# Tuning a minibinder against inosose dehydratase

The target, inosose dehydratase from Halobacteria (possibly a single domain of it): MARTAIQLYTLRGIDQPLPDVLRAVGETSFDAVEFAHRVGDADLKAVVEALEETDLEVAAAHVGLDRLESEHEETTAFYAELGCTDLVVPWLDPSNFESEEAVGAVAERLNQTAAALDGRGFCLHYHNHDQEFVDCGDRTAVDELLERTDDSIGFEIDLGWANAAGGDPVDLFDRYGDRITHVHFADADSESMSCVELGEGDLDLDACVEAAHDASIEWHIYEHDEPTNPHESLLYGAQTLDSFR

The starting binder, 70 residues long: MLKKVVIKLGGIKYRLLYDDSITEEEAKKLLEIAAELAREYPDLHYHGQRAFIVKEVIELAKKVEKRKKR

Computed backbone of the complex, before any changes:
């Protein structure tokens, strides 16, 4: 049975310290959180205390590739304190996906980073947006990337961005189910290329839920990049993902 | 409930989420500032960010001012 988390970027508009946001998440049916980049600015002791008080687990953390390459010792020590050993590269500039050669260079960077993290007991994952779904020779750039990266590198599929970019998330579960480690249940409007509430975009959500179950994906993570009411999104995300179990 | 304004700069749609504490015209001006600063100082905000909230624009502007005082 899949475990549910919320990507805390969703809640950045709540004007409260991160430990208090964690306590609010703890009042919902979410099992865990996924940290955004800004956890590094928080009071680490207070965050750990809030995680303990709420019994929330940590599904993953988003960390930029440049930081992992330049500061992986400090970074892994920090996330170990939070109880997190799964680090996700959430974004790479579109120029990295414009050719087979560019994808190959990025894949090599990811492979080297994954090897360094593995030596410390950490797993590296990659999270897509829309830029990975451009044509790259005989296949898309995301296909090229997954084929050129080591099998130990997980894929955190963002359903909304994949679908809005013209990809087929169900097909990706079928072809890459052994690589997918986390699913972002997020939605987007393909005409505007903007994040919208889960269920309000172009995503065939029922088909994606079925595909995620068929692939036995362990982590289901709710995200909305631009909620007009983050408190409502917190409750909606919890209820909606809970309904998928 | 937050409202949203959109601008386009450099081929990218940027969005700002805001409440009734500012007007739509003020929100558009803040977003223009945020988009320009984000492009000029890519290391001072979340990389690839396309949607901002008002407090993030203020934080970015403060970081930029500190950088310039060097």
């Amino acid at each position: 049975m899949a475990r549910t988390a919320i990507q805390l970027y969703t809640l950045r508009g709540i004007d409260q310290p991160l430990p208090d946001v964690l306590r609010a998440v703890g009042e919902t049916s979410f099992d865990a959180v996924e940290f955004a980049h800004r956890v590094g600015d928080a009071d680490l002791k207070a965050v750990v205390e809030a995680l303990e008080e709420t019994d929330l687990e940590v599904a993953a953390a988003h960390v930029g590739l440049d930081r992992l390459e330049s500061e992986h010792e400090e970074t892994t020590a920090f996330y170990a304190e939070l109880g997190c050993t799964d680090l996700v590269v959430p974004w790479l500039d579109p120029s990295n996906f414009e050719s087979e050669e560019a994808v190959g260079a990025v894949a090599e960077r990811l492979n080297q980073t994954a090897a360094a993290l593995d030596g410390r007991g950490f797993c590296l994952h990659y999270h897509n947006h829309d830029q990975e779904f451009v044509d790259c020779g005989d296949r898309t750039a995301v296909d090229e990337l997954l084929e050129r990266t080591d099998d130990s590198i997980g894929f955190e599929i963002d359903l909304g961005w994949a679908n809005a970019a013209g990809g087929d998330p169900v097909d990706l579960f079928d072809r890459y189910g052994d690589r997918i480690t986390h699913v972002h249940f997020a939605d987007a409007d393909s005409e505007s290329m903007s994040c919208v509430e889960l269920g309000e975009g172009d995503l065939d959500l029922d088909a994606c839920v079925e595909a995620a179950h068929d692939a036995s994906i362990e982590w289901h993570i709710y995200e909305h990049d631009e909620p007009t009411n983050p408190h409502e999104s917190l409750l909606y995300g919890a209820q909606t993902l809970d309904s998928f179990r | 409930m937050l409202k949203k304004v959109v601008i386009k700069l450099g081929g990218i749609k940027y969005r700002l989420l805001y409440d009734d504490s500012i007007t739509e015209e003020e929100a558009k001006k803040l977003l223009e500032i945020a988009a320009e600063l984000a492009r000029e100082y890519p290391d001072l905000h979340y990389h690839g960010q396309r949607a901002f909230i008002v407090k993030e624009v203020i934080e970015l502007a403060k970081k930029v001012e500190k950088r310039k005082k060097r």

The site was mostly loops, carrying the target's Arg12, Trp91, Asp130, Ser194, Glu226 and Thr228, with Tyr9, His37 and Arg38 contributed by helices. The binder met it with its N-terminus, three strands, a loop and its second helix. All structures and outcomes here are computed predictions, plausible but untested by experiment.

## 1. Arg15Leu

For the Arg15Leu candidate, binding probably deteriorated. On the binder's second strand, Arg15 had rested against the target's Ser194 and formed a salt bridge with Glu226. Leucine cannot pair with a carboxylate, which may be why no reliable pose emerged.

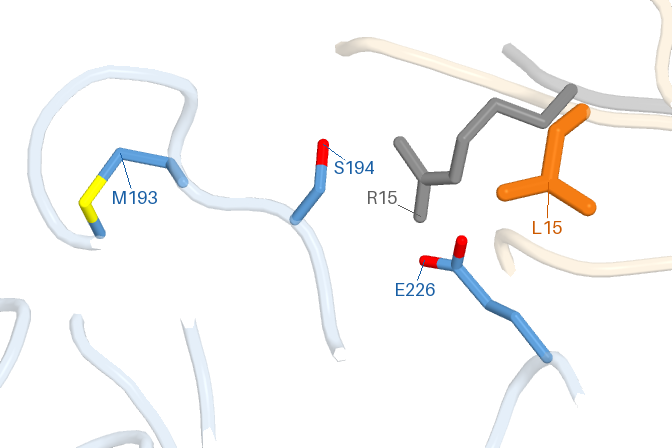
Arg15Leu near the target's Met193, Ser194 and Glu226, with the old side chain gray, the new one orange and target residues blue. Each close-up shows one of several predicted models, with close polar atoms joined by dashes; the description keeps to bonds found in a majority of the models.

## 2. Lys13Tyr/Arg15Asp/His47Tyr/Arg50Leu

Edited by Lys13Tyr/Arg15Asp/His47Tyr/Arg50Leu, the binder was expected to bind far less strongly, and its placement became uncertain. Lys13 had grazed the target's Ser192, while in the loop His47 had lain against Trp91 and Arg50 had paired with Asp130. Aspartate at 15 could repel the target's Glu226, but the four effects could not be separated.

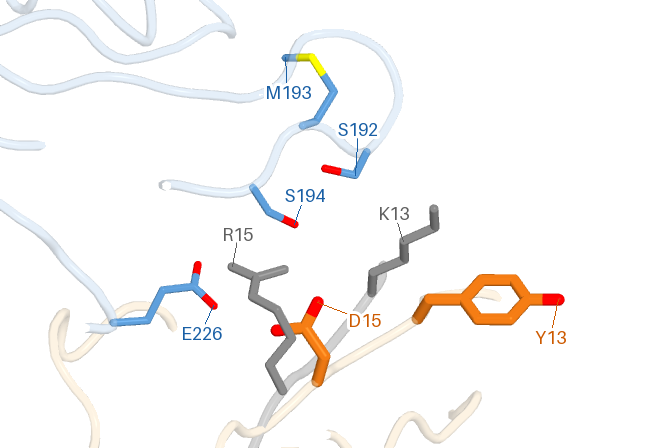
Arg15Asp and Lys13Tyr, overlaid on the earlier pose, near the target's Ser192, Met193, Ser194 and Glu226.

## 3. Arg15Tyr/Ile53Glu

The Arg15Tyr/Ile53Glu candidate seemed, in the model, to bind much less strongly than the best design so far. It found no convincing pose. Tyrosine lacked the charge to pair with the target's Glu226, and glutamate replaced a hydrophobic third-strand residue that had leaned on the target's Arg12. Either could have hurt.

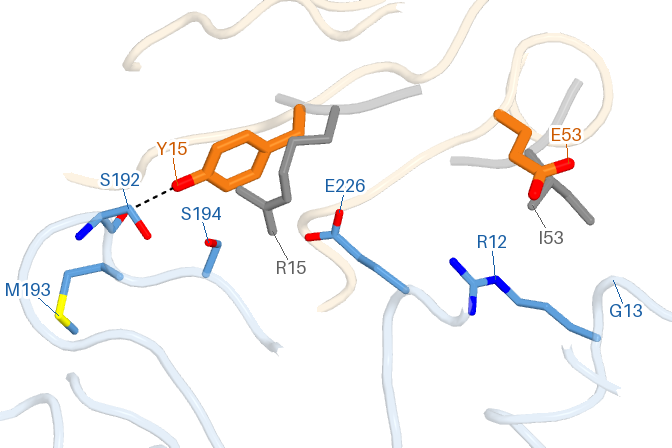
Arg15Tyr and Ile53Glu with the target's Arg12, Gly13, Ser194 and Glu226.

## 4. Met1Val/Lys55Gln

With Met1Val/Lys55Gln, predicted affinity held about level. Met1 had packed against the target's Thr228, whereas the shorter valine only brushed Thr228 and Asn229. In the second helix, glutamine gave up Lys55's hydrogen bond to the backbone of the target's Arg12. Neither contact appeared essential, but the starting design stayed in place.

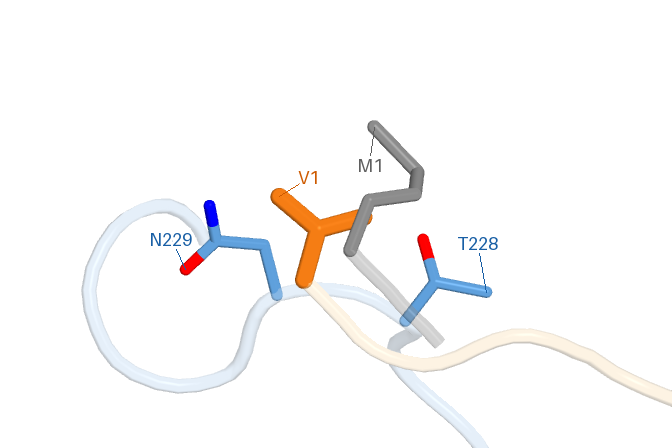
Met1Val beside the target's Thr228 and Asn229.

## 5. Leu17Trp/Arg50Ile

In silico, the affinity of Leu17Trp/Arg50Ile fell far below that of the best design so far. Leu17, on the second strand, had sat against the target's Glu226, where tryptophan may have been too bulky. Isoleucine also removed Arg50's charge pairing with the target's Asp130. Without a dependable pose, the cause stayed open.

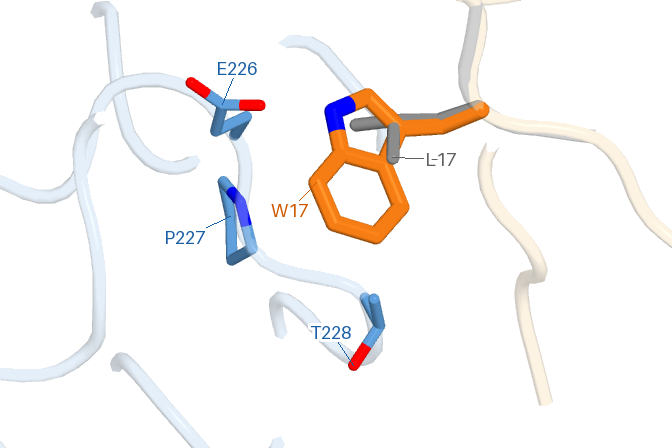
Leu17Trp, overlaid on the earlier pose, near the target's Glu226, Pro227 and Thr228.

## 6. Leu2Phe/Phe52Leu

For Leu2Phe/Phe52Leu, binding probably deteriorated sharply, and the model could not place the binder with confidence. Leu2 had held the target's Thr228 through packing and a backbone-to-backbone hydrogen bond, an arrangement a larger ring might disturb. Phe52 had only skimmed the target's Arg12, but may have supported the binder's own fold.

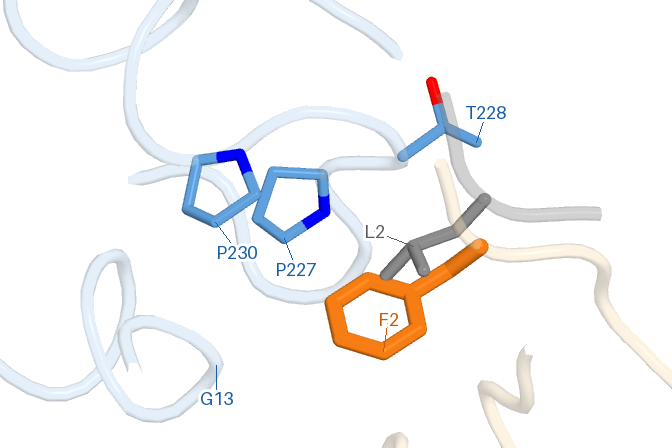
Leu2Phe near the target's Gly13, Pro227, Thr228 and Pro230.

## 7. Lys13Pro/Ile58Glu

Once edited by Lys13Pro/Ile58Glu, the binder was predicted to bind more strongly. Proline kept lysine's light touch on the target's Ser192 and added one on Met193. Position 58, in the second helix, made no lasting target contact either way. These contacts explained little, though proline might have stiffened the second strand. Both substitutions were carried forward.

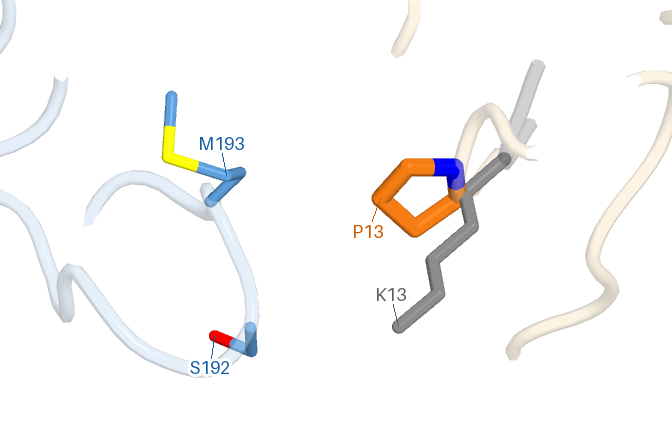
Lys13Pro beside the target's Ser192 and Met193.

## 8. Pro13Thr/Tyr46Gln

It seemed from the model that Pro13Thr/Tyr46Gln bound less strongly than the best design so far. Threonine lost touch with the target's Ser192 and Met193. In the loop, Tyr46 had packed against the target's His37 and Pro90; glutamine lay against Tyr9 and His37 and hydrogen-bonded to the His37 backbone. New contacts elsewhere, including a salt bridge from binder Lys63 to target Asp41, apparently did not compensate.

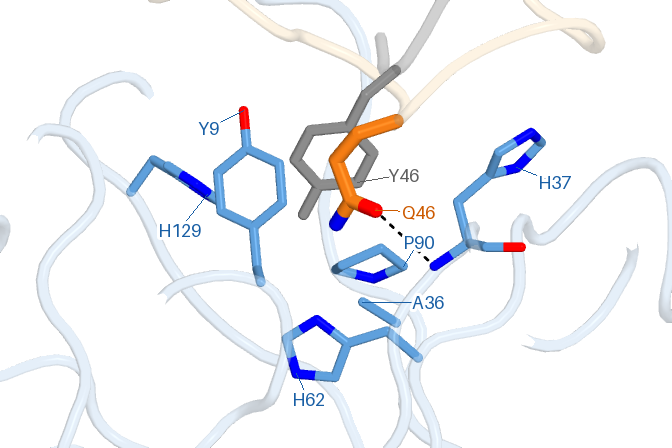
Tyr46Gln among target residues including Tyr9, His37 and Pro90.

## 9. Leu17Glu/Glu56Arg

As a result of Leu17Glu/Glu56Arg, computed affinity dropped steeply, with no trustworthy pose. Glu56, in the second helix, had formed salt bridges with the target's Arg12 and Arg38, and Leu17 had touched its Glu226. Both substitutions would bring like charges together, so repulsion was a reasonable suspect.

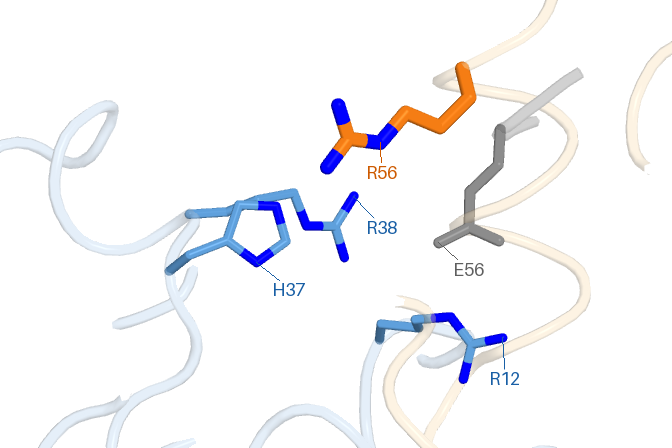
Glu56Arg, overlaid on the earlier pose, near the target's Arg12, His37 and Arg38.

## 10. Leu17Tyr

In silico, Leu17Tyr's affinity declined greatly relative to the best design so far. Replacing just this leucine, which had nestled against the target's Glu226, was enough to leave the pose unresolved. Alongside the tryptophan and glutamate candidates, this suggested a spot suited to a compact, nonpolar side chain.

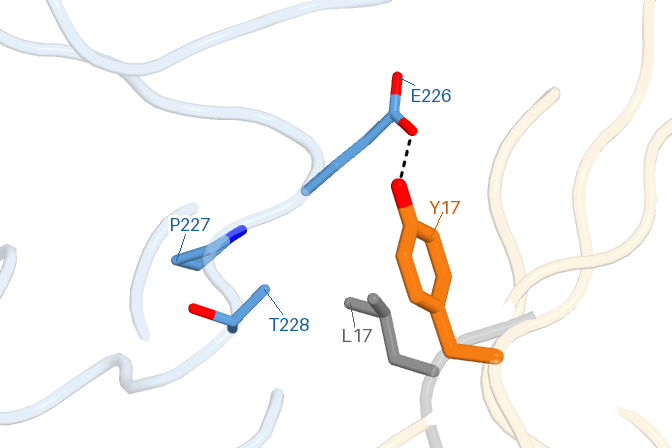
Leu17Tyr near the target's Glu226, Pro227 and Thr228.

## 11. Gly48Val

For Gly48Val, binding probably weakened. The loop glycine had just reached the target's Trp91. Valine packed against the target's Tyr9 instead, and binder Met1 gained a contact with Asn229. Glycine permits backbone angles that other residues resist, so the new packing may have come with a strained loop.

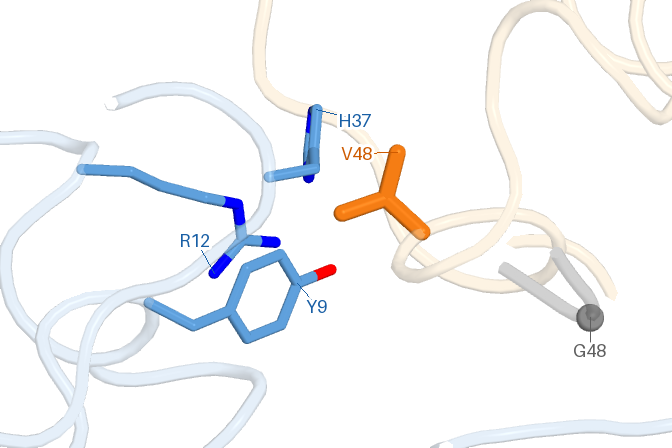
Gly48Val near the target's Tyr9, Arg12 and His37, with the old binder overlaid on the new pose.

## 12. Leu9Tyr/His45Ser/Arg50Glu/Ile53Leu

Edited by Leu9Tyr/His45Ser/Arg50Glu/Ile53Leu, the binder was expected to bind more strongly. Ile53 had by now only grazed the target's Arg12 and Gly13, whereas leucine packed against Arg12, perhaps fitting its aliphatic stem better. Binder positions 9 and 45 had no stable target contact before or after, and Glu50 surrendered the salt bridge to Asp130. No single substitution could be credited, and all four were kept.

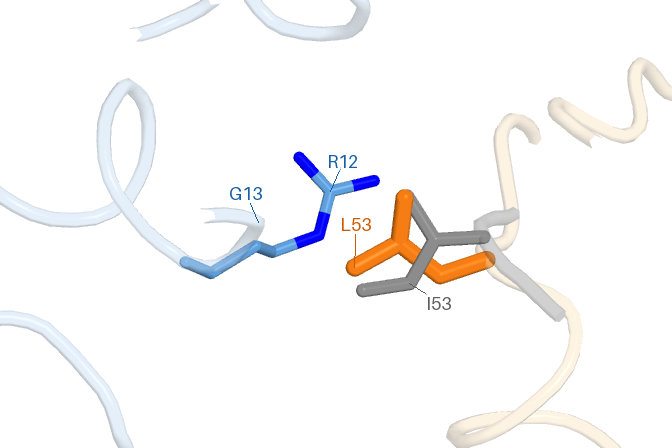
Ile53Leu beside the target's Arg12 and Gly13.

## 13. Met1Glu/Phe52Ala

The Met1Glu/Phe52Ala candidate appeared, in the model, to bind far less strongly than the best design so far, and had no settled pose. Met1 had only brushed the target's Thr228, and Phe52 its Arg12, so lost contacts hardly explained this. Both candidates that shrank Phe52 fared badly, hinting at a structural role, though neither isolated it.

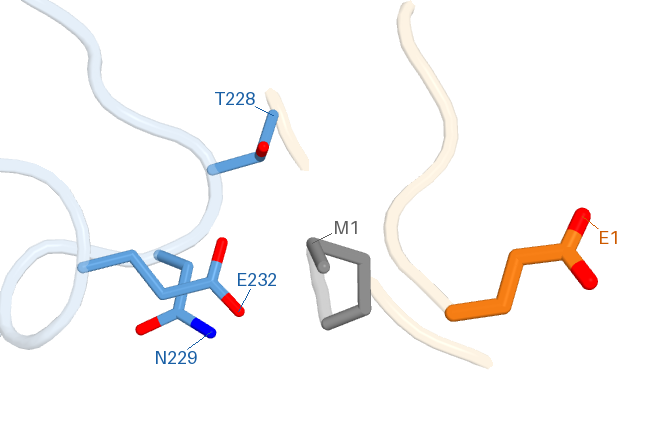
Met1Glu, overlaid on the earlier pose, near the target's Thr228, Asn229 and Glu232.

## 14. Ile12Arg

As a result of Ile12Arg, predicted affinity increased. The isoleucine, on the binder's second strand, had made no persistent target contact. The long, positive arginine reached the target's Asp130, giving it the salt-bridge partner it had lost with Arg50. That likely explained the gain, and the substitution was carried forward.

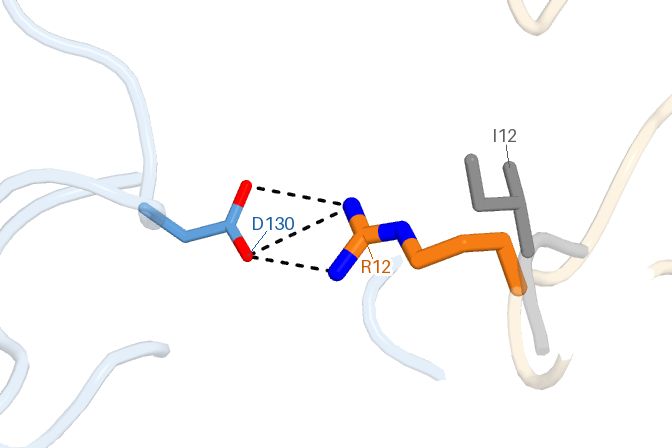
Ile12Arg with the target's Asp130.

## 15. Arg12Ile/Pro13Lys/Leu53Ile/Glu58Ile

In silico, Arg12Ile/Pro13Lys/Leu53Ile/Glu58Ile fell well short of the best design so far in affinity. All four positions returned to their starting residues. The salt bridge to the target's Asp130 vanished, and Lys13 traded proline's packing on Met193 for a hydrogen bond to the Ser192 backbone. Ile53 still touched the target's Arg12, and position 58 remained out of contact. Binder Met1 and Arg15 also lost packing, so the damage was probably shared.

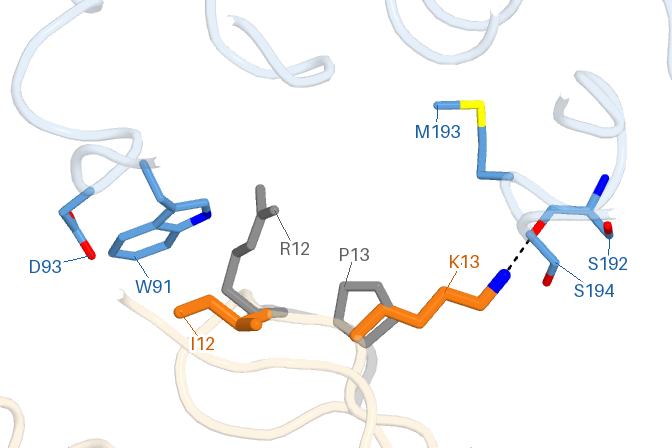
Pro13Lys and Arg12Ile near target residues including Trp91, Ser192 and Met193, with the old binder overlaid on the new pose.

## 16. Leu2Thr/Arg15Tyr/Lys55Trp/Glu56Ala

For Leu2Thr/Arg15Tyr/Lys55Trp/Glu56Ala, binding probably deteriorated severely, and no clear pose survived. The replaced residues had gripped three parts of the target: Leu2 at Thr228, Arg15 at Ser194 and Glu226, and Lys55 and Glu56 at Arg12. Neither tyrosine nor alanine could keep its predecessor's salt bridge, a plausible part of the loss.

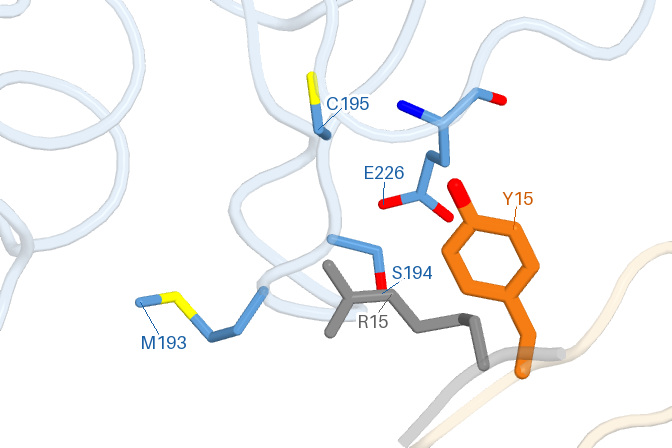
Arg15Tyr, overlaid on the earlier pose, near the target's Met193, Ser194, Cys195 and Glu226.

## 17. Gly48Ser

Edited by Gly48Ser, the binder was predicted to bind much less strongly. Serine packed against the target's Trp91, which glycine had only skimmed, but binder Arg12 lost Asp130 and Pro13 lost Met193. As with valine, adding a side chain may have reshaped the loop and shifted the binder.

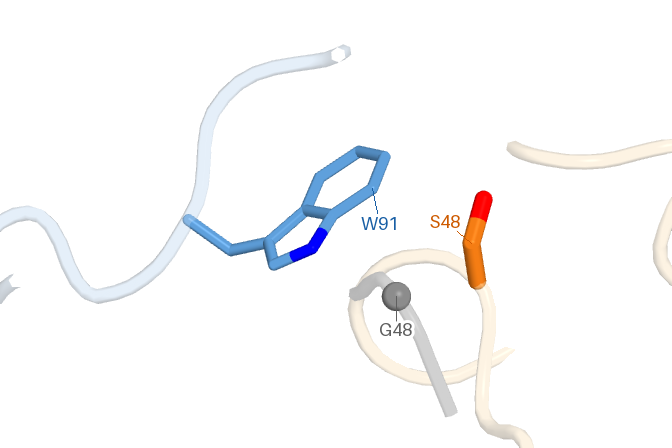
Gly48Ser beside the target's Trp91.

## What this target wants

The best design overall was candidate 14: MLKKVVIKYGGRPYRLLYDDSITEEEAKKLLEIAAELAREYPDLSYHGQEAFLVKEVEELAKKVEKRKKR

It carried Leu9Tyr/Ile12Arg/Lys13Pro/His45Ser/Arg50Glu/Ile53Leu/Ile58Glu, had a confidently modelled interface, and was predicted to bind far better than the starting design.

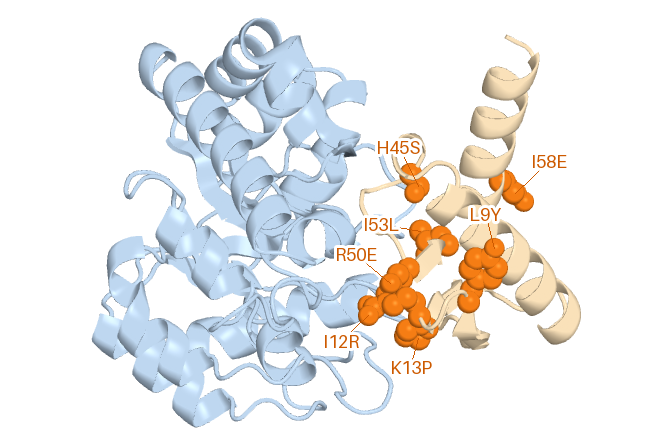
The final complex, with the target pale blue, the binder pale orange and side chains that differ from the start as orange spheres.

The predictions favored complementary charges: binder Arg15 and Lys4 against the target's Glu226, binder Arg12 against Asp130, and binder Glu56 against the target's Arg12. The two binder arginines had the clearest support, since each was tested alone.

Around those pairs, the favored binder used modest nonpolar side chains: Leu17 on Glu226, Leu2 on Thr228, Pro13 on Met193 and Leu53 on the target's Arg12. Its loop set Tyr46 against the target's Tyr9 and His37, His47 against Trp91, and Gln49 in a hydrogen bond with Tyr9. Of these, only Leu17 was tested in isolation.

The predictions argued against removing the positive charge at binder position 15, putting an aromatic ring at 17, or replacing Gly48, even when the replacement added a contact. Less certainly, they also disfavored shrinking Phe52 and placing like charges opposite the target's Glu226 or Arg12.